The target is a DUF3168 domain-containing protein from Novosphingopyxis.

Target sequence: MSAATIVREAALAALRDDPFLSTRLNGVYDSVPSGAQPPFTYLPDILSVDWGTKTARGRELRLGVMVEAPEATVLPDLADAAEAAILALPPDLPGWRIASCVYWRSLASDEGKRRRRLIEFRVRMLEH

Starting binder: QIDLDKIFKEFLEQLPIFPPDLDVSKYNITPTPGREGNLLVVTYKFISKDGKKPLTVEYYIAQ

Predicted structure:
């Protein structure tokens, strides 16, 4: 199973199991259903490139988490919790080990009816 | 020194994901660099050429 599939499943589980998010989100989605009501999170498509050592196959992934909120006042706490959940992913995953997971960048829009934050991480994984 | 042109090119590469369907040719875009903690923050103000409400997007970059 690909590194992207494995880390995507791990990220969804981490977001769903987080105590702060699980009591506040209406959903954590792989694919956002029509009519989904904020607050929710979902994962955009993951970009993957080859990375590794001489002795181990690896991948570098751009992992993103989109956080959508109904109000600007709640978005920062939801985004902080989502970021923390991804940074704390357990490193031992099925067939893969997370070698590093670091915050890379984010985009935020908190005005009008558009209350969203995209948080991106650089994740490096080694196959075992 | 902050290279606003390079950062803007990187920002534009993310616009198909966030926000979706934005046609940048219809806006005047003004960058304002700043900082939050260890993060570089560039605030982009989109002012519509056709009189629609402005949009603000904040781009946070790890140092």
């Amino acid at each position: 199973m690909s590194a992207a599939t494995i880390v995507r499943e791990a990220a969804l589980a981490a977001l769903r199991d987080d105590p702060f998010l699980s009591t506040r989100l209406n959903g954590v989605y792989d694919s956002v259903p029509s009519g989904a009501q904020p607050p929710f999170t979902y994962l955009p498509d993951i970009l993957s490139v080859d990375w590794g050592t001489k002795t181990a196959r690896g991948r570098e992934l751009r992992l993103g988490v989109m956080v959508e909120a109904p109000e600007a006042t709640v978005l920062p706490d939801l985004a902080d919790a989502a970021e923390a959940a991804i940074l704390a992913l357990p490193p031992d995953l099925p067939g893969w080990r997370i070698a590093s997971c670091v915050y890379w960048r984010s985009l935020a829009s908190d005005e009008g009816k558009r209350r969203r934050r995209l948080i991106e991480f650089r994740v490096r994984m080694l196959e075992h | 020194q902050i290279d606003l042109d390079k950062i803007f090119k990187e920002f534009l590469e993310q616009l198909p994901i966030f926000p979706p369907d934005l046609d940048v040719s219809k806006y005047n875009i003004t960058p304002t660099p700043g900082r939050e903690g260890n993060l570089l923050v560039v605030t982009y103000k989109f002012i519509s050429k056709d009189g629609k409400k402005p949009l603000t997007v904040e781009y946070y970059i790890a140092q």

All structures and effects on binding here are computed predictions, not measurements.

## Variant 1: positions 10 and 59

Mutating Glu10 to Phe and Tyr59 to Lys makes the binder far less likely to bind, by the model. Glu10, in the first helix, only grazes the target's Arg105, while Tyr59, in the third strand, hydrogen-bonds to Arg105 and packs against it and Leu107. The variant has no reliable pose. Swapping a ring for a positive charge beside an arginine is a plausible cause, but the mutations are not separated.

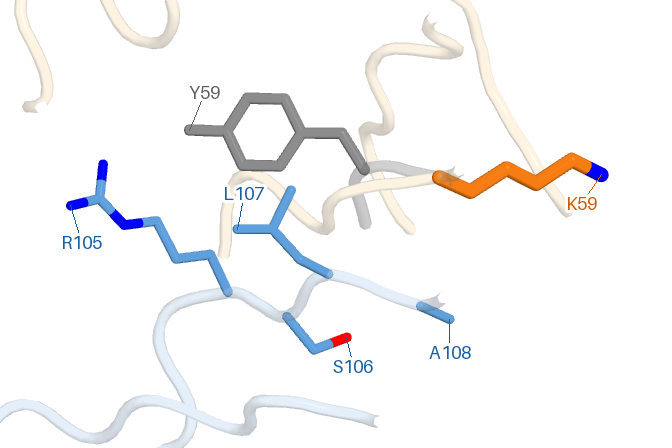
Tyr59 to Lys, overlaid on the earlier pose near target Arg105 and Leu107, with the old side chain gray, the new one orange and target residues blue. Dashes in these pictures mark polar contacts in a single prediction; the discussion ignores those that don't recur across predictions.

## Variant 2: position 60

Tyr60 to Met underperforms the current lead, still the starting design, in silico. Tyr60 pairs its backbone with the target's Ser106 and also packs on it. Met could offer the same backbone bond, yet the model cannot place the binder confidently, suggesting that the side chain matters.

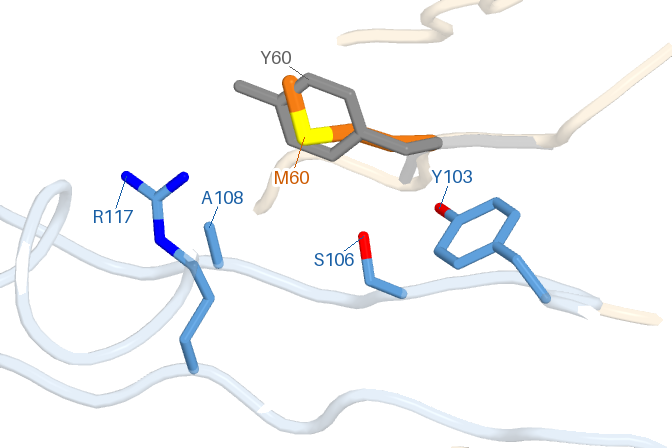
Tyr60 to Met, overlaid on the earlier pose near target Tyr103, Ser106 and Arg117.

## Variant 3: position 55

With Leu55 to Asn, predicted binding becomes much less likely. Leu55, in the third strand, only brushes the target's Glu111, which hardly explains why no dependable pose remains. Its greasy side chain may help hold the binder's own strand in place.

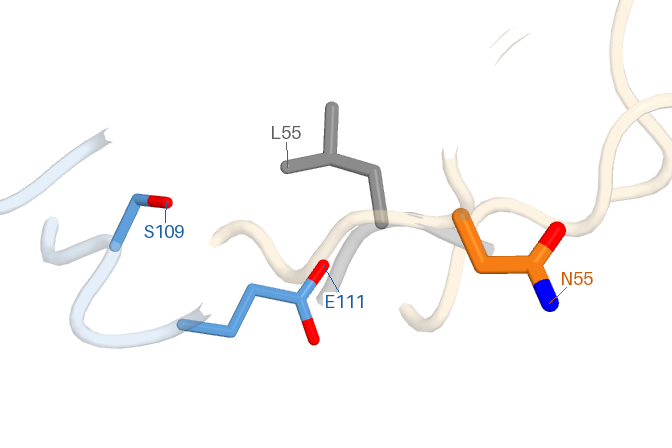
Leu55 to Asn, overlaid on the earlier pose near target Ser109 and Glu111.

## Variant 4: position 60

Tyr60 to His is less likely to bind, by the model. As with Met, the pairing with target Ser106 gives way to an uncertain pose. A smaller, more polar ring apparently cannot stand in for tyrosine.

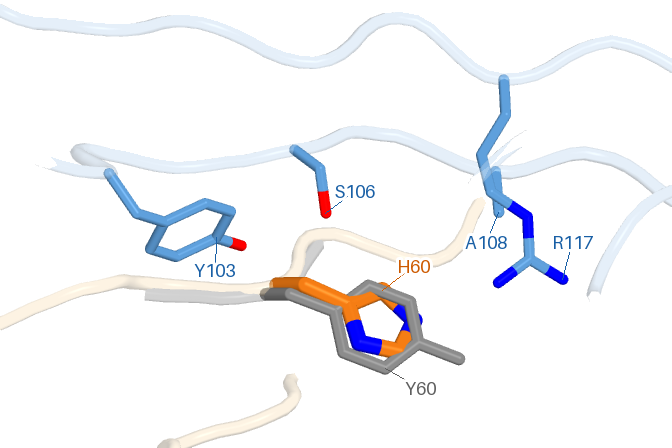
Tyr60 to His, overlaid on the earlier pose near target Tyr103, Ser106 and Arg117.

## Variant 5: positions 55 and 62

Leu55 to Phe with Ala62 to Pro performs about like the current lead in silico and is not kept. Phe55 packs on the target's Asp110 and Glu111. Pro62 keeps alanine's contact with target Tyr103 and packs on Trp104, but loses the backbone hydrogen bond to Trp104, consistent with proline having no amide hydrogen. Added packing may offset that loss.

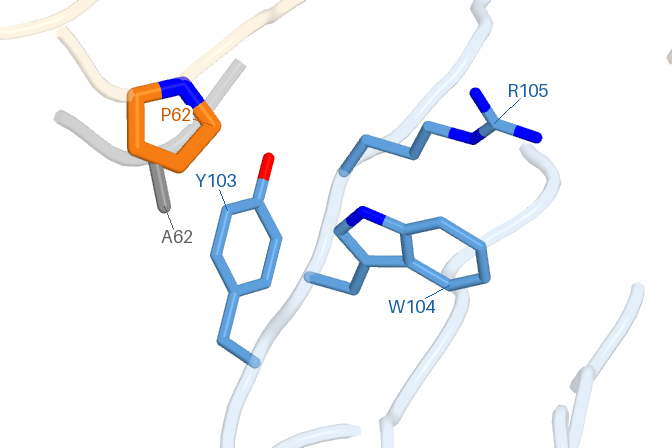
Ala62 to Pro beside target Tyr103, Trp104 and Arg105.

## Variant 6: position 55

Leu55 to Thr underperforms by a wide margin in silico. Again a residue that scarcely reaches target Glu111 is replaced and no convincing pose emerges. Taken with Asn and Phe, this suggests that position 55 needs a hydrophobic side chain.

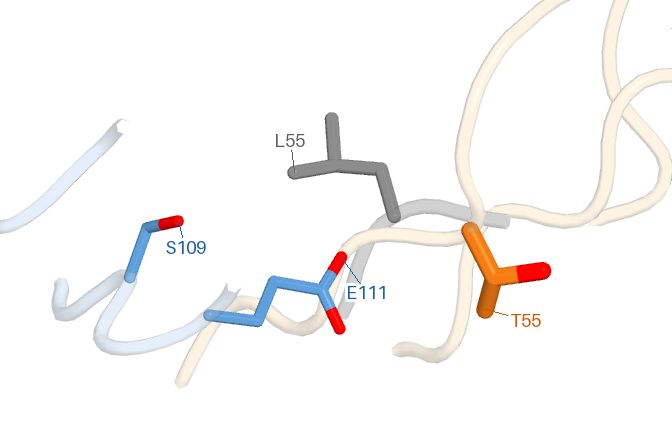
Leu55 to Thr, overlaid on the earlier pose near target Ser109 and Glu111.

## Variant 7: positions 18 and 58

Combining Phe18 to Leu with Glu58 to Ile leaves the binder far less likely to bind, by the model. Phe18, in the first helix, packs against the target's Met66, Leu107, Ala108, Ser109, Arg116 and Leu118, while Glu58 pairs its backbone with Ala108. The variant cannot be placed reliably. Leucine may be too small for the ring's site, though either mutation could contribute.

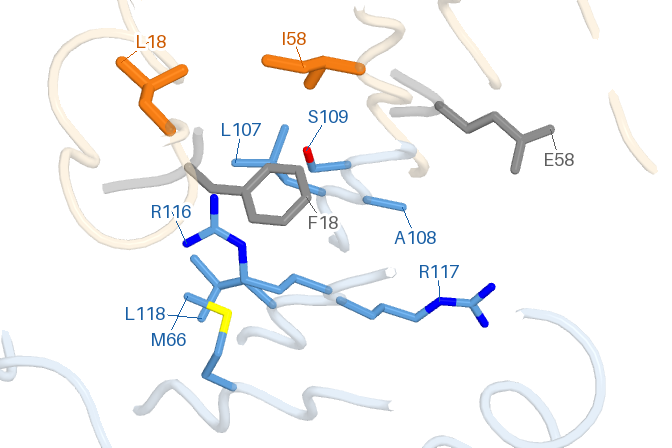
Phe18 to Leu and Glu58 to Ile, with target Met66, Leu107, Ala108, Arg116 and Leu118.

## Variant 8: positions 18 and 55

Phe18 to Leu with Leu55 to Val comes out roughly level in silico and is not adopted. The binder docks differently, however: Leu18 lies on the target's Leu47, Glu60, Leu61 and Arg62, and Val55 makes no lasting target contact. The tie therefore does not show that leucine can fill the original Phe18 site.

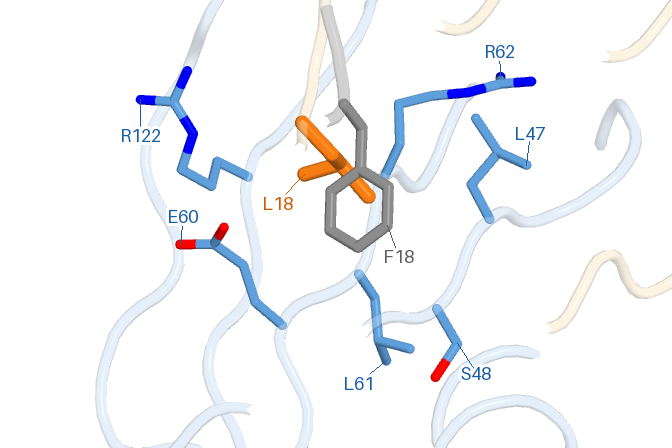
Phe18 to Leu, with the old binder overlaid on the new pose near target Leu47, Glu60, Leu61 and Arg62.

## Variant 9: positions 14 and 58

Gln14 to Met with Glu58 to Ile greatly outperforms the current lead in silico, and both mutations carry forward. Gln14, in the first helix, packs on the target's Arg105 and Leu107. Met14 keeps those contacts and extends to Leu118 and Glu120, and its flexible, nonpolar chain plausibly suits the leucines and the hydrocarbon stems of the charged residues.

Ile58 retains the backbone bond to target Ala108, and its branched side chain may favor the strand shape. Elsewhere, Phe18 gains a backbone hydrogen bond to target Arg116, Val57 packs on Leu107 and Ala62 on Trp104, while Tyr60 stops packing on Ser106. This variant alone cannot divide the credit.

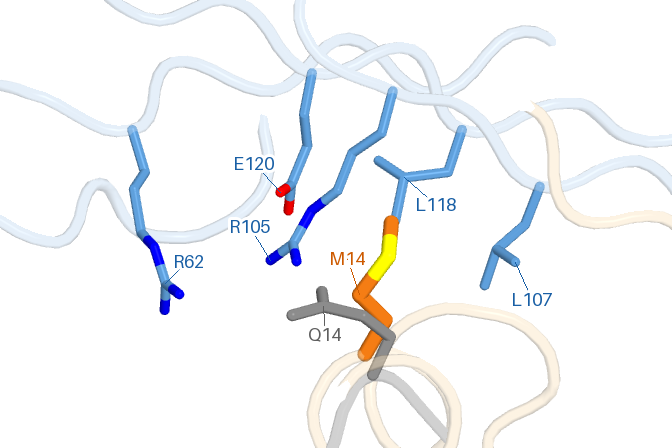
Gln14 to Met among target Arg105, Leu107, Leu118 and Glu120.

## Variant 10: position 14

Reverting Met14 to Gln makes binding far less likely, by the model. Gln14 still touches target Arg105 and Leu107 but no longer reaches Leu118 or Glu120. Since Ile58 is still present, methionine matters in this background, probably through that extra reach.

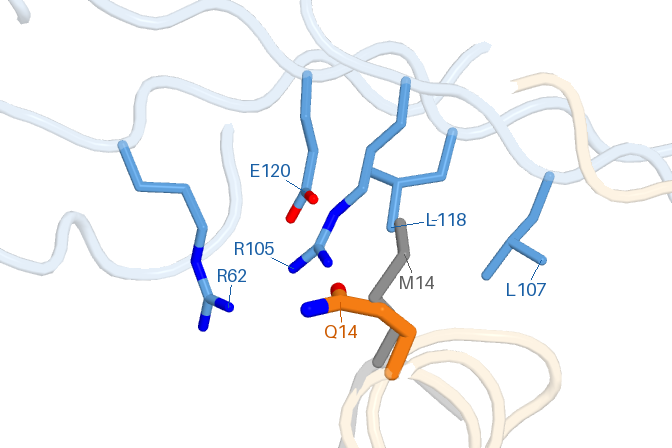
Met14 to Gln among target Arg105, Leu107, Leu118 and Glu120.

## Variant 11: position 21

Asp21 to Glu makes little difference in silico, so Asp stays. Neither version of this loop residue holds a steady target contact here, and the charge is conserved. Phe18 loses its backbone bond to target Arg116 without evident cost.

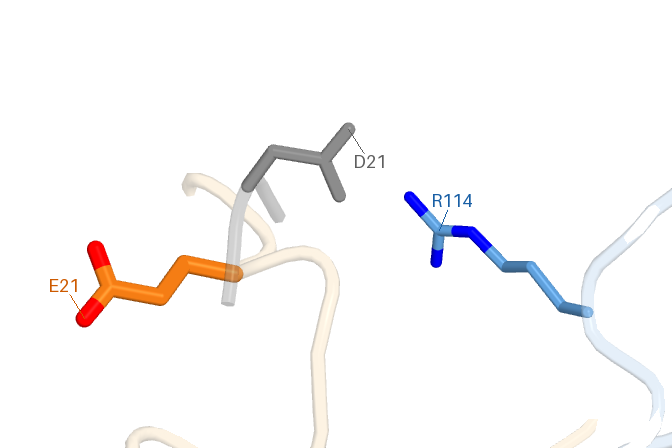
Asp21 to Glu near target Arg114.

## Variant 12: position 19

Pro19 to Ala is more likely to bind, by the model, and becomes the current lead. Both residues, in the loop after the helix, only skim the target's Arg114 and Arg116. The new contact is elsewhere, a backbone hydrogen bond from Thr56 to target Ser109. Removing proline's constraint may let the binder settle more closely, an indirect effect.

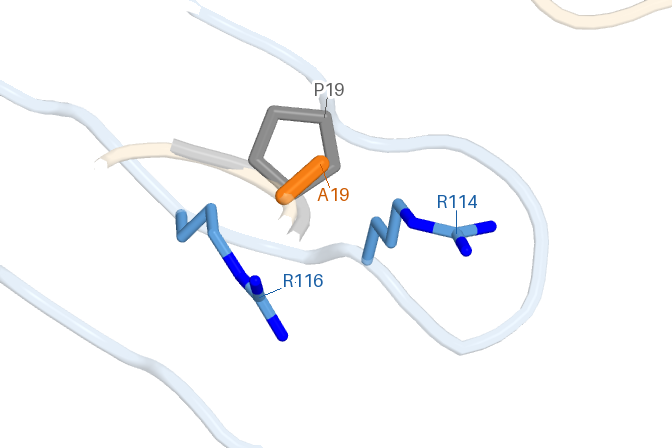
Pro19 to Ala near target Arg114 and Arg116.

## Variant 13: positions 11 and 15

Phe11 to Tyr with Leu15 to Pro underperforms heavily in silico. Tyr11 packs on the target's Leu107 as Phe did. Leu15 barely meets Leu107, whereas Pro15 lies against target Pro44 and Leu118. Ile17 moves off Pro44 to touch Leu107 and Arg116, and Phe18 loses Met66 and Leu107. Proline could be distorting the helix, but the tyrosine may also be responsible.

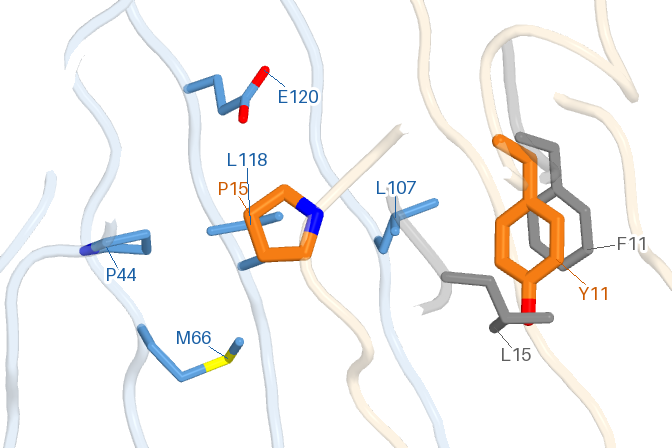
Leu15 to Pro and Phe11 to Tyr, with the old binder overlaid on the new pose near target Pro44, Met66, Leu107 and Leu118.

## Variant 14: position 14

Met14 to Gln, now alongside Ala19, is about as likely to bind as the current lead, by the model, and Met stays. Gln14 misses target Leu118, but this time it hydrogen-bonds to Arg105 and Glu120 and packs on both and on Leu107. Those polar contacts may compensate, which would explain why the same mutation costs so much in variant 10, where they are absent.

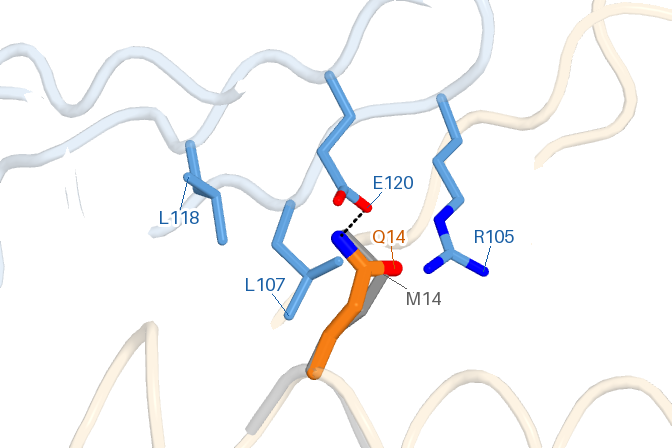
Met14 to Gln with target Arg105, Leu107, Leu118 and Glu120.

## Variant 15: position 61

Ile61 to Val brings no clear change in silico and is not retained. Ile61 lightly touches the target's Tyr103, Trp104 and Arg105, while Val61 packs on Arg105. Binder Glu13 gains salt bridges to target Arg62 and Arg105, and Met14 reaches Ser106, but Ala62 stops packing on Trp104. New salt bridges evidently do not guarantee a better prediction.

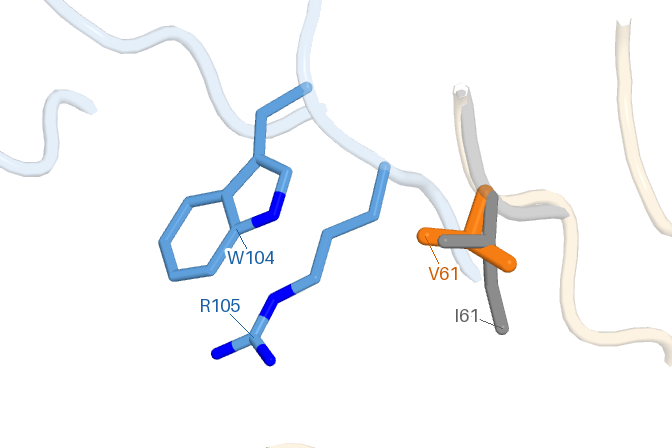
Ile61 to Val beside target Trp104 and Arg105.

## Variant 16: position 11

On its own, Phe11 to Tyr makes the binder much less likely to bind, by the model. Both rings pack on target Leu107, so the contacts do not explain it. The added hydroxyl may sit poorly in a nonpolar environment. It also means that variant 13 cannot be blamed simply on proline.

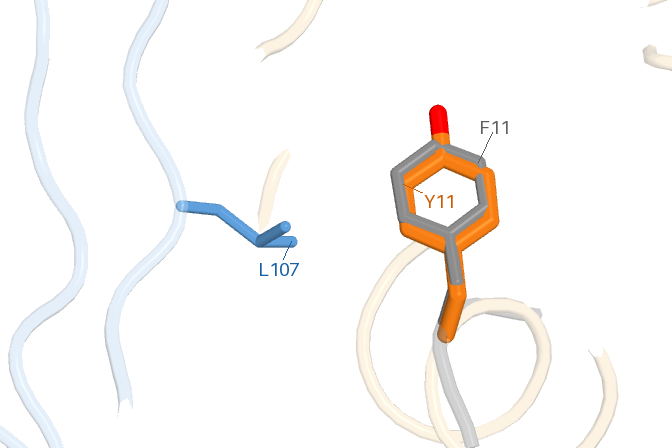
Phe11 to Tyr against target Leu107.

## Variant 17: positions 1 and 14

Gln1 to Asn with Met14 to Arg roughly matches the current lead in silico, and neither is kept. Position 1 has no steady target contact either way. Arg14 keeps the packing on target Arg105 and Leu107, loses Leu118 and forms a salt bridge with Glu120, while Thr56 gains a hydrogen bond to Glu111. Arg14 also sits near the target's positive Arg62 and Arg105, so attraction and repulsion may cancel.

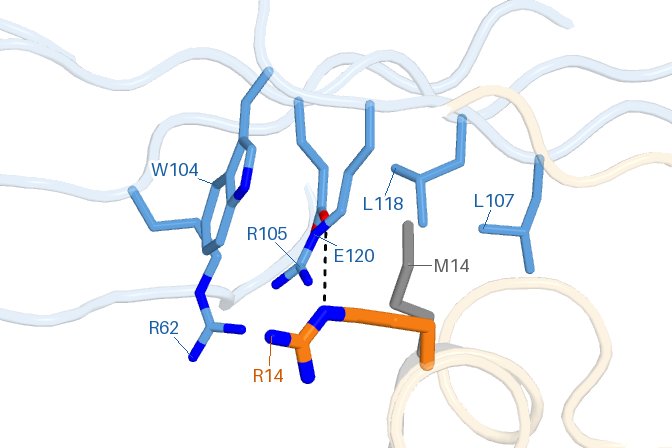
Met14 to Arg among target Arg62, Arg105, Leu107 and Glu120.

## Variant 18: positions 11 and 57

Phe11 to Pro with Val57 to Ile strongly underperforms in silico. Pro11 hardly reaches target Leu107, while Ile57 packs on it as Val did. Thr56 loses its backbone bond to target Ser109 and Ala62 its packing on Trp104. New contacts from Glu13 and Ile61 to target Arg105, and from Met14 to Ser106, do not make up for it. Replacing the ring with a helix-breaking residue is the likelier cause, though it is not isolated.

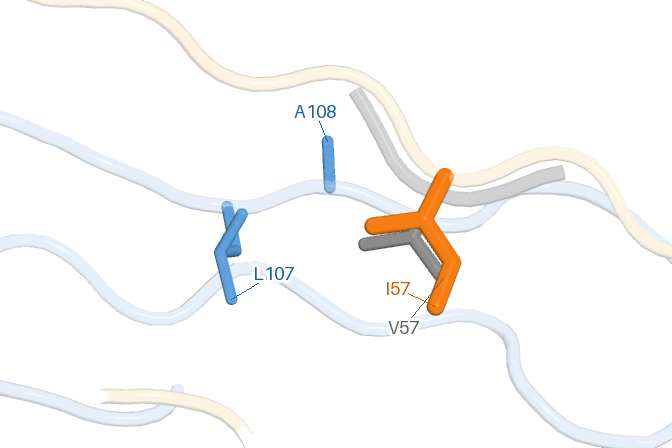
Val57 to Ile beside target Leu107 and Ala108.

## What this target wants

The best design is variant 12, carrying Gln14 to Met, Pro19 to Ala and Glu58 to Ile. It far outperforms the start in silico, with a confidently predicted interface.

Final binder: QIDLDKIFKEFLEMLPIFAPDLDVSKYNITPTPGREGNLLVVTYKFISKDGKKPLTVIYYIAQ

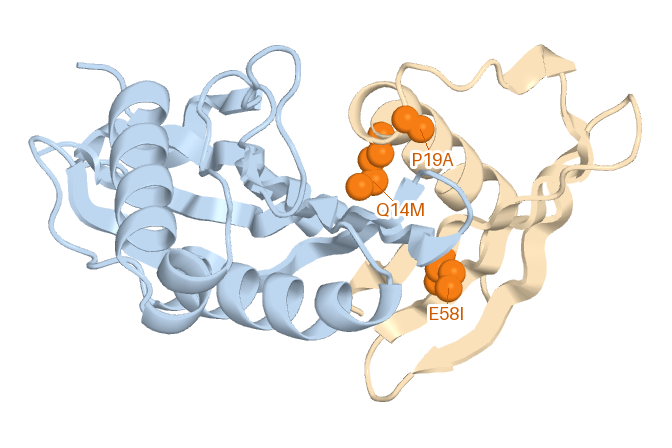
The final complex, with the target pale blue, the binder pale orange and the side chains that differ from the start as orange spheres.

The predictions favor a binder strand paired along the target's strand, with backbone bonds from Ala62 to Trp104, Tyr60 to Ser106, Ile58 to Ala108 and Thr56 to Ser109 and Glu111. On that binder strand, they favor keeping tyrosine at 59, against target Arg105 and Leu107, tyrosine at 60, and a hydrophobic residue at 55.

They also favor a nonpolar helix face over the target's Leu107 and Leu118, made of Phe11, Met14, Ile17 and the broadly contacting Phe18. Position 14 appears to need a long side chain that reaches target Glu120: Met does so, and Gln or Arg can match it when they make polar contacts there. In the following loop, Ala is preferred to Pro at 19, and the final model has Asp21 forming salt bridges with target Lys113 and Arg114, although that contact is not consistently seen.

The clearest things to avoid, by the model, are Tyr at 11, small polar residues at 55, and Met or His at 60. Lys59, Leu18 and prolines at 11 or 15 are also suspect, but appear only alongside other mutations.